The starting design is a nanobody that sits against a bacterial protein containing an IS116/IS110/IS902 transposase C-terminal domain.

Target: MKLLKSEDLTPIYVPEPEDEAVRDLSRAREAAMKDLKEAKYQLKALLLRNNIRYEGTANWSKKHLRWLTELILPYPAQQIVLQEQLQTIEERIRRLERLDNELTHHVHQWRYYPVVKAVQAMRGVRLLVAVGVVAELGDLHRFDHPSKLMAYLGLVPSEHSSGGKRHLGAITKCGNGRARRLLIEGAHSYRYRANISTDIQLRQEGLPKDIVDIAWKAQLRLCKRYQRMNKQGKHYNLIITAIAREMAAYIWAIA

Starting nanobody: QVQLVESGGGLVQAGGSLRLSCAASRRRLLLWVIAWFRQAPGKEREFVAKINNYDGSTTYGDSVKGRFTISRDKGKNTVYLQMDSLKPEDTAVYYCAAGYGSYNSQKESKYNYWGQGTQVTVSS

Co-folded model of the target and the binder:
Amino acid sequence: MKLLKSEDLTPIYVPEPEDEAVRDLSRAREAAMKDLKEAKYQLKALLLRNNIRYEGTANWSKKHLRWLTELILPYPAQQIVLQEQLQTIEERIRRLERLDNELTHHVHQWRYYPVVKAVQAMRGVRLLVAVGVVAELGDLHRFDHPSKLMAYLGLVPSEHSSGGKRHLGAITKCGNGRARRLLIEGAHSYRYRANISTDIQLRQEGLPKDIVDIAWKAQLRLCKRYQRMNKQGKHYNLIITAIAREMAAYIWAIA
Amino acid sequence: QVQLVESGGGLVQAGGSLRLSCAASRRRLLLWVIAWFRQAPGKEREFVAKINNYDGSTTYGDSVKGRFTISRDKGKNTVYLQMDSLKPEDTAVYYCAAGYGSYNSQKESKYNYWGQGTQVTVSS
């Protein structure tokens, strides 16, 4: 007999088709950036194999691009490859620009836009991280405590399990891996002293003071945590994971 | 989970007033829109009023403009609907709803959390 427990399944958090569409667009933008980086790497590898080096200071500037288009390689086959790789890079840049424009437009119309805007008050949480985290996680209030969110992301520490027996603290593979990676990427920025940069000031414009205060409290606490753990000789990746865990709690508090 | 609890419903004569309250279980709903909807028997749910906790802006449905006022209790996470000059056609179950909806959204689908409703009956 199948037990029906539908009362627990009241849709407190119901993913809308719009939410899934924003997530798809956020993922497409991430993929387009990876494709552009790969295309640039392939061109760099071709030039390195031929002992060709750009001596200017600004990669991908107008000057750098002109230098690339004027290059002559020793063999016609190499020249064809160069031209195809340059065309590919240009096409990938235009695709990324189109996806950036579409993402910005749709995020502004998205029901979770207020959360996306507000979490950008935090250091290490720019637009792409903010959109990605919110799109992958949905309604953050479905977690009734920040520790539930941390556990869902697999950010709960398990390093104290030195005995090796039945240690349930092993890295969990549950939760959303993309959201975890985005938080870890942002966590690196807390290795620097707490400071309100011009970029952060711009992201905080128009936000309620309570939200700005949460973001500042996060900087003060997390920058200190980095310095303390680093002074104790903890491994870098352990420190960054600890910071990402607390970032999730502060994002939860802002939402 | 967020819980919304309505109160203040009841029976009132035409021309009278009632004040509905919506209390949320969580204290910090800084980014939320709180709205009132109503549903008369046999009719579709109708938007009544909303308040944006972010900036305090308010919006009213055409049938209640000038008669109803939505407000909030700063610091207590409570939203009120003051209903004046009540008419028999205001008779309905009134629902409180909360979500991250856009400033201009009057669609019920934009609200994530709903109360159980409170009955308002206006007698002629």

Numbering runs sequentially along each chain, without an antibody scheme. In the binder's CDR1, Leu31 nestles among the target's Val115, Ala118, Ile211, Ile254 and Ala255, while Arg26 and Trp32 meet target His141. From CDR3, Tyr100 lies against target Tyr112 and Val115, Lys110 forms a salt bridge with Glu18, and Tyr113 hydrogen-bonds to Asp139.

All structures and binding outcomes here are computed, not measured. Each trial makes swaps in the binder and is compared with the reference, the best design so far.

What happens in trial 1, with Leu31→Asp and Tyr54→Phe? Leu31 occupies that nonpolar target patch, and Tyr54, in CDR2, touches target Pro208.

Prediction: The pair is computed to be strongly unfavorable, and the binder cannot be placed reliably. Burying a charge among nonpolar side chains seems costlier than losing a hydroxyl, though the swaps are not separated.

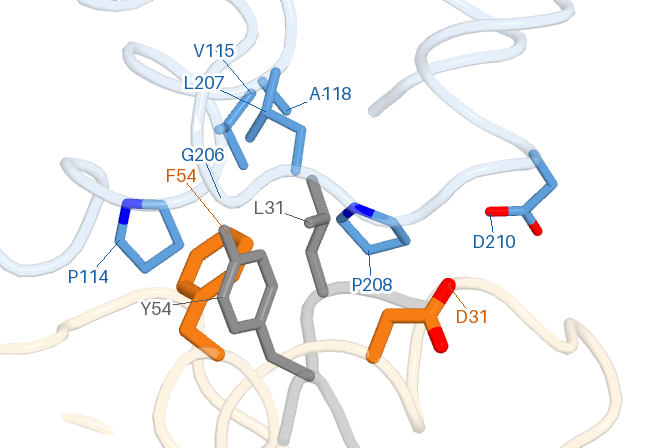
Leu31→Asp and Tyr54→Phe near target Val115, Ala118 and Pro208, with old side chains gray, new ones orange and target residues blue. Dashes in these pictures mark polar contacts in a single prediction; only those that persist from model to model count as bonds in the text.

How does Leu31→Val fare alone in trial 2, at the same patch around target Val115 and Ile211?

Prediction: It is predicted to weaken binding, and the pose is again uncertain. Valine is nonpolar but shorter and branched nearer the backbone, so reach and shape probably matter too.

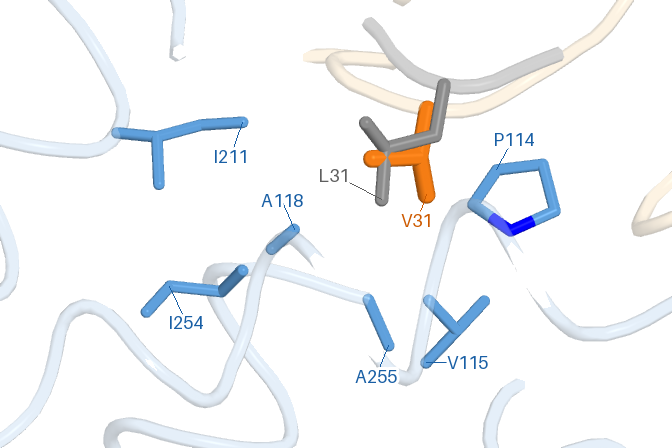
Leu31→Val amid target Val115, Ala118, Ile211 and Ile254.

What about Arg28→Ser with Tyr54→Asn in trial 3? Arg28, in CDR1, only grazes target Asp210 and Ile214, while Tyr54 rests on Pro208.

Prediction: Computed binding is essentially unchanged, so the reference stays. Ser28 brushes target His141 and Ala255, and Asn54 still meets Pro208, suggesting that this contact needs no aromatic ring.

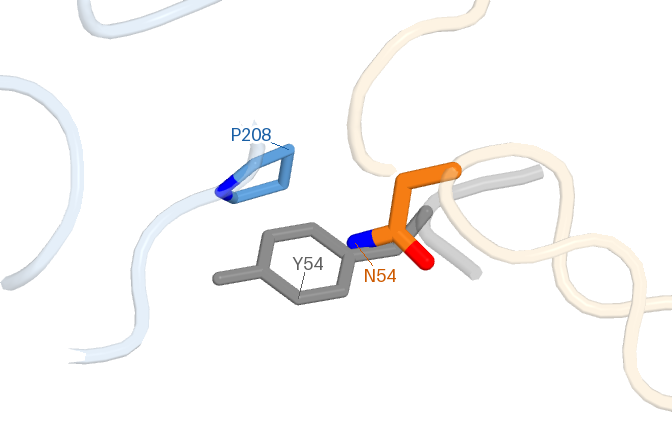
Tyr54→Asn beside target Pro208, with the old binder laid onto the new pose.

What follows from Arg28→Asn, Asn112→Trp and Tyr113→Asp in trial 4? Arg28 is peripheral, binder Asn112 skims target Arg111, Tyr112 and Asp139, and binder Tyr113 hydrogen-bonds to Asp139.

Prediction: Together they are predicted to weaken binding sharply, leaving no dependable pose. Asp113 may repel target Asp139, and tryptophan may crowd its neighbors, but neither effect is isolated.

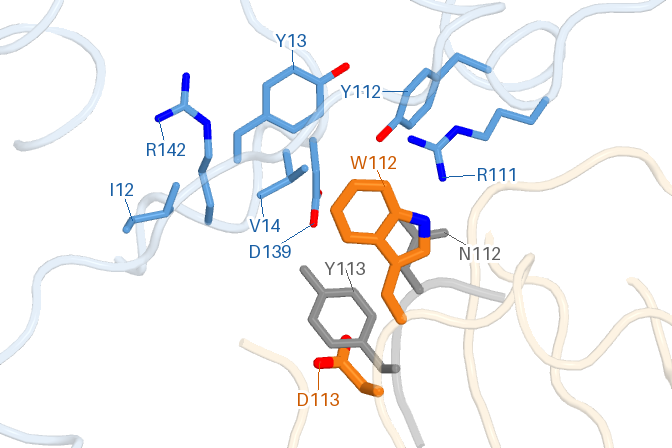
Asn112→Trp and Tyr113→Asp near target Arg111, Tyr112 and Asp139.

What do Leu30→Val and Asp55→Glu do in trial 5? Leu30, in CDR1, leans on target Asp210, and Asp55, in CDR2, has no lasting partner.

Prediction: The combination is computed to be favorable and becomes the reference. Val30 meets target Pro208, plausibly a better partner for a nonpolar group than an aspartate, while Glu55 stays free. Binder Arg28 gains a hydrogen bond to the target's Ala253 backbone, and Tyr54 reaches target Lys117. Either swap could be responsible.

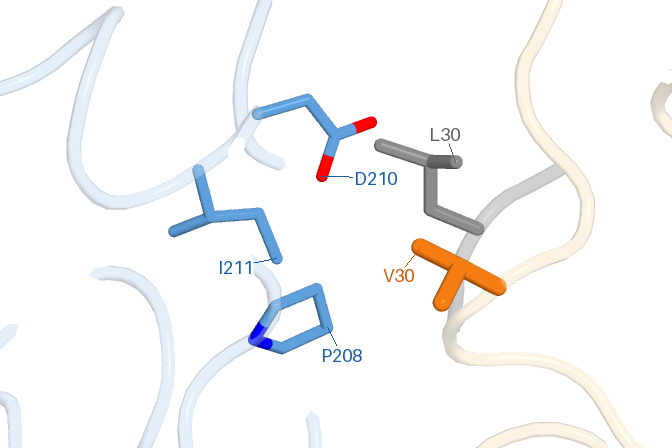
Leu30→Val near target Pro208, Asp210 and Ile211.

How do Leu31→Met, Tyr54→Pro and Tyr113→Arg fare in trial 6? Leu31 sits in its nonpolar patch, Tyr54 now contacts target Pro114, Lys117 and Leu207, and Tyr113 bonds to Asp139.

Prediction: This set is computed to be highly unfavorable, with no trustworthy placement. Methionine may fit the patch poorly, or proline may distort CDR2. Any attraction between Arg113 and target Asp139 does not appear to compensate.

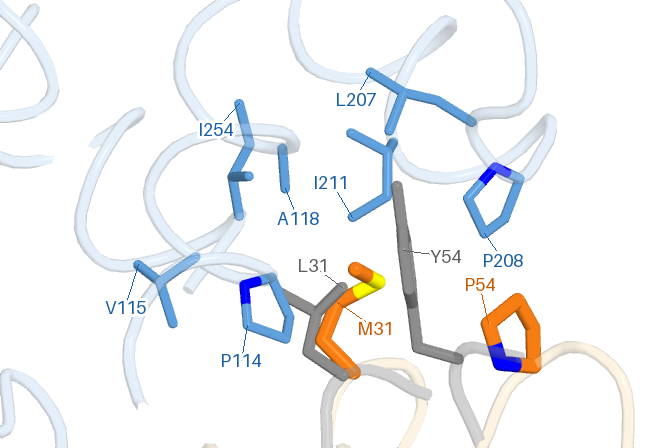
Leu31→Met and Tyr54→Pro near target Pro114, Val115, Leu207 and Ile211.

What comes of Leu29→Tyr, Tyr54→Asn and Lys110→Gln in trial 7? Leu29, in CDR1, has no steady contact, Tyr54 meets target Pro114, Lys117 and Leu207, and Lys110 now pairs with target Glu16.

Prediction: These swaps are predicted to strengthen binding, and all enter the reference. Tyr29 finds no steady partner, Asn54 touches target Pro208, and Gln110 lies against Arg111. Binder Tyr100 gains target Pro114 and Ala255, and Tyr103 gains Gln109, while binder Arg27 loses His141 and Trp252. Closer CDR3 packing may outweigh the lost salt bridge, though no single swap can be credited.

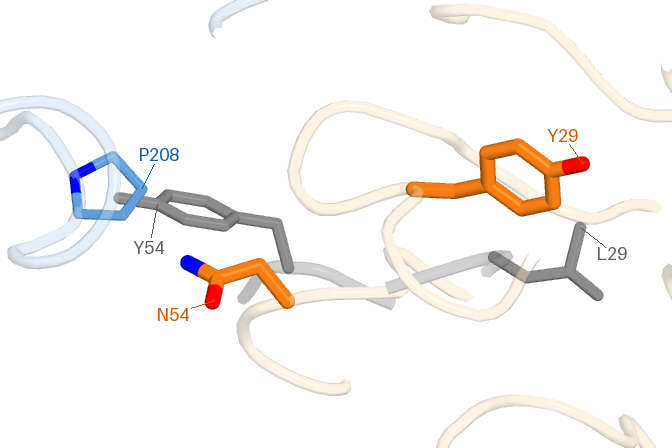
Tyr54→Asn and Leu29→Tyr with target Pro208, the old binder laid onto the new pose.

What is the effect of Asn112→His and Tyr113→His in trial 8? Asn112 hydrogen-bonds to target Tyr112, and Tyr113 both bonds to and presses against target Asp139.

Prediction: Binding is predicted to weaken greatly. His112 touches target Tyr112 without the hydrogen bond, His113 keeps its bond to Asp139 but loses the packing, and binder Tyr103 leaves target Gln109. Being polar is apparently not enough here.

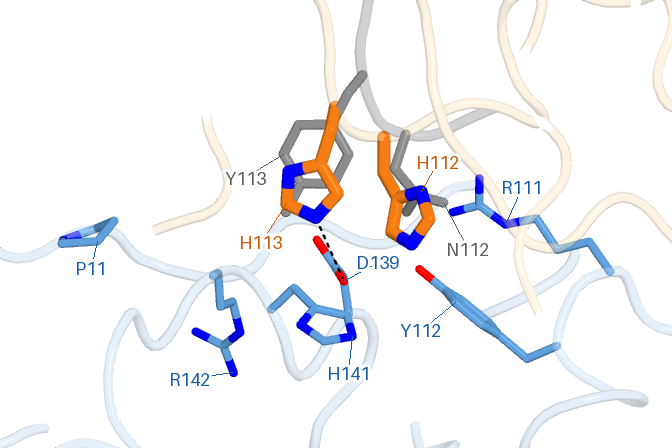
Tyr113→His and Asn112→His near target Tyr112, Asp139 and His141.

And Gly101→Asn in trial 9? This CDR3 glycine makes only glancing contact with target Pro114.

Prediction: The swap is computed to be favorable and is carried forward. Asn101 also just grazes Pro114, so the contacts do not explain the gain. Replacing a flexible glycine might steady the loop.

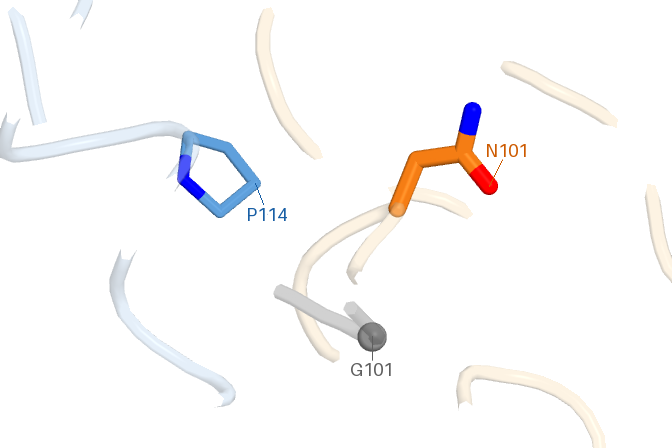
Gly101→Asn beside target Pro114.

Does Gln106→Arg matter in trial 10? This CDR3 glutamine has no regular contact with the target.

Prediction: The swap is computed to be about neutral and is not kept. Arg106 has no partner either, so its charge probably faces solvent.

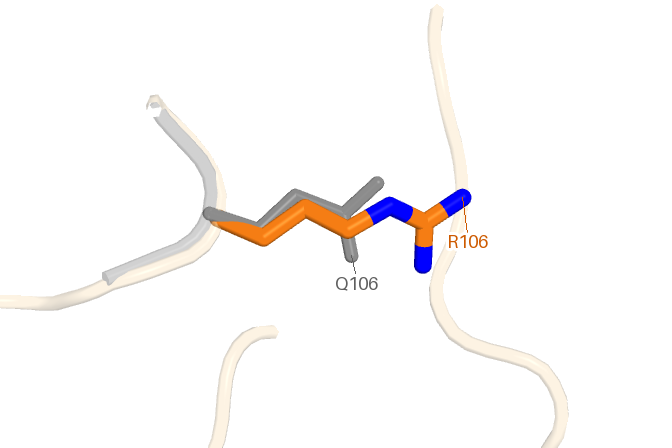
Gln106→Arg, with no target residue close enough to be drawn.

What do Ser102→Thr and Asn112→Gln bring in trial 11? Ser102, in CDR3, rests against target Arg111, and Asn112 hydrogen-bonds to target Tyr112.

Prediction: The pair is predicted to weaken binding severely. Thr102 only brushes Arg111, and Gln112 loses the hydrogen bond. Binder Arg27 gains a bond to the target's Trp252 backbone, while Val30 leaves Asp210. Each swap adds a carbon, which may be too much for a close fit.

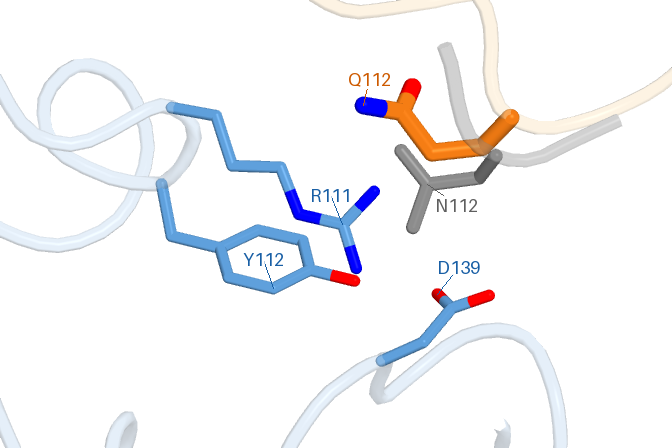
Asn112→Gln near target Arg111, Tyr112 and Asp139.

Where do Leu31→Phe and Ser109→Trp lead in trial 12? Leu31 still contacts target Val115, Ala118, Ile211, Ile254 and Ala255, while Ser109, in CDR3, skims Arg111.

Prediction: The result is computed to be very unfavorable, and the binder's position becomes unclear. Either ring could be too bulky. With the earlier variants, this suggests that the patch prefers leucine's particular shape.

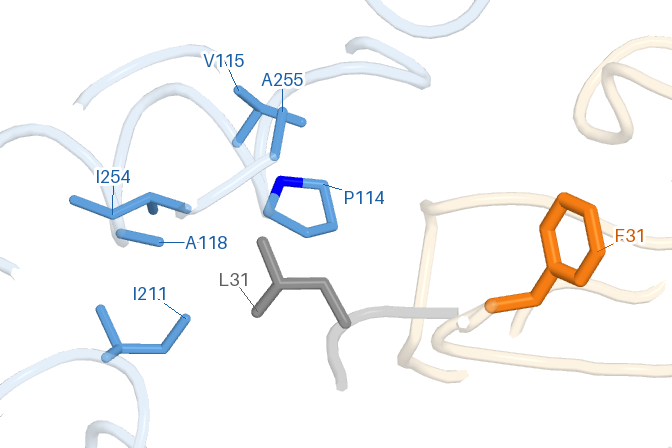
Leu31→Phe near target Val115, Ala118 and Ile211, with the variant laid onto the earlier design's pose.

What happens with Trp32→Gln and Tyr103→Thr in trial 13? Trp32 lies against target His141, and Tyr103 against target Gln109.

Prediction: The two are predicted to strengthen binding, giving a new reference. The pose shifts: Gln32 meets target Pro114, and Thr103 only grazes Gln109. Binder Arg28 gains target His141 and a hydrogen bond to the Ala255 backbone, Tyr29 moves from His141 to Pro208, and Val30 leaves Pro208 and Asp210. Removing two large rings may let the loops settle differently.

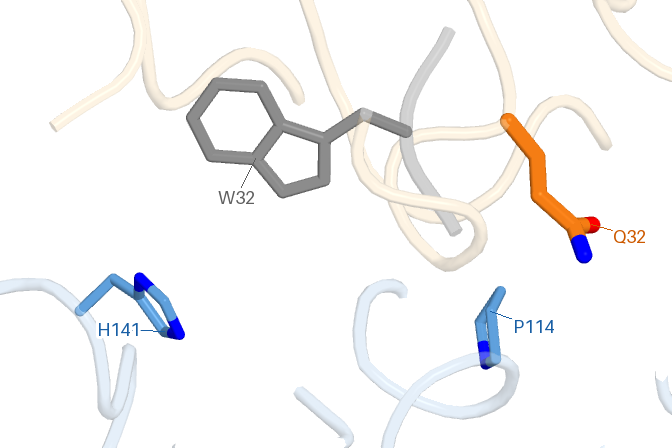
Trp32→Gln with target Pro114 and His141.

How does Asn112→Gln do by itself in trial 14? Asn112 now hydrogen-bonds to target Arg111, Tyr112 and Asp139.

Prediction: It is computed to be unfavorable. Gln112 keeps those partners and adds packing against Asp139, so the contacts alone do not account for the loss. The longer chain may make the same bonds with more strain.

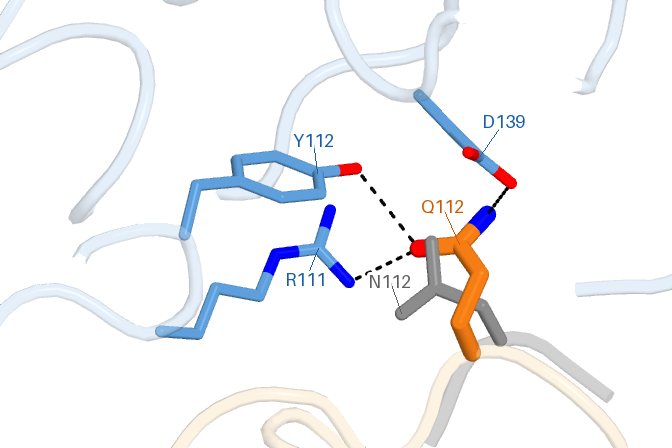
Asn112→Gln among target Arg111, Tyr112 and Asp139.

What about Arg28→Ser and Val30→Ala in trial 15? Arg28 touches target His141 and bonds to the Ala255 backbone, while Val30 now sits against Pro114, Val115 and Ala255.

Prediction: A large weakening of binding is predicted. Ser28 hydrogen-bonds to both of arginine's partners but no longer packs against His141, and Ala30 loses Ala255. Binder Tyr29 gains target Ala118 and Tyr113 presses on Asp139, while Ser109 leaves Glu16. Lost packing is a plausible cause. Ser28 was tolerated in trial 3, but arginine was then hardly engaged, so either swap may matter.

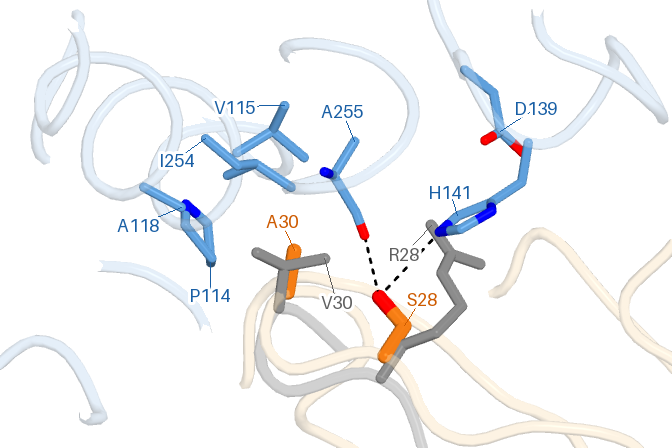
Val30→Ala and Arg28→Ser near target Pro114, Val115, His141 and Ala255.

The best design overall comes from trial 13. It carries Leu29→Tyr, Leu30→Val, Trp32→Gln, Tyr54→Asn, Asp55→Glu, Gly101→Asn, Tyr103→Thr and Lys110→Gln, and is predicted to bind far more strongly than the start, with a confidently modelled interface.

Final nanobody: QVQLVESGGGLVQAGGSLRLSCAASRRRYVLQVIAWFRQAPGKEREFVAKINNNEGSTTYGDSVKGRFTISRDKGKNTVYLQMDSLKPEDTAVYYCAAGYNSTNSQKESQYNYWGQGTQVTVSS

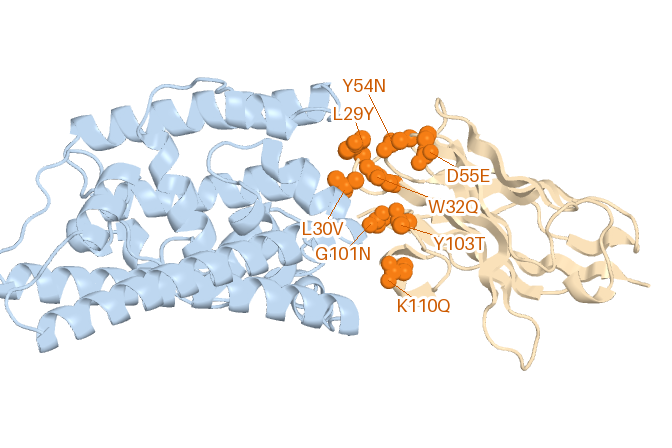
The whole final complex, with the target pale blue, the binder pale orange and side chains that differ from the start as orange spheres.

What does this target want? The predictions favor nonpolar cover for its Pro114 and Val115, supplied by binder Val30 and Tyr100, with Arg28 against target His141 and Tyr29 against Pro208. They also favor precisely sized polar groups in CDR3: Asn101 bonding to the target backbone at Trp110 and Arg111, Asn112 to target Arg111, Tyr112 and Asp139, Tyr113 to Asp139, and Gln110 to Glu18. Leucine remains the preferred residue at binder position 31, although it is not among the final pose's main contacts.

The predictions argue against shortening Leu31 or lengthening Asn112, each unfavorable alone. On weaker evidence from combined swaps, they discourage charge or bulk at 31, rings at 112, replacing Tyr113, and trimming Arg28 and Val30 together.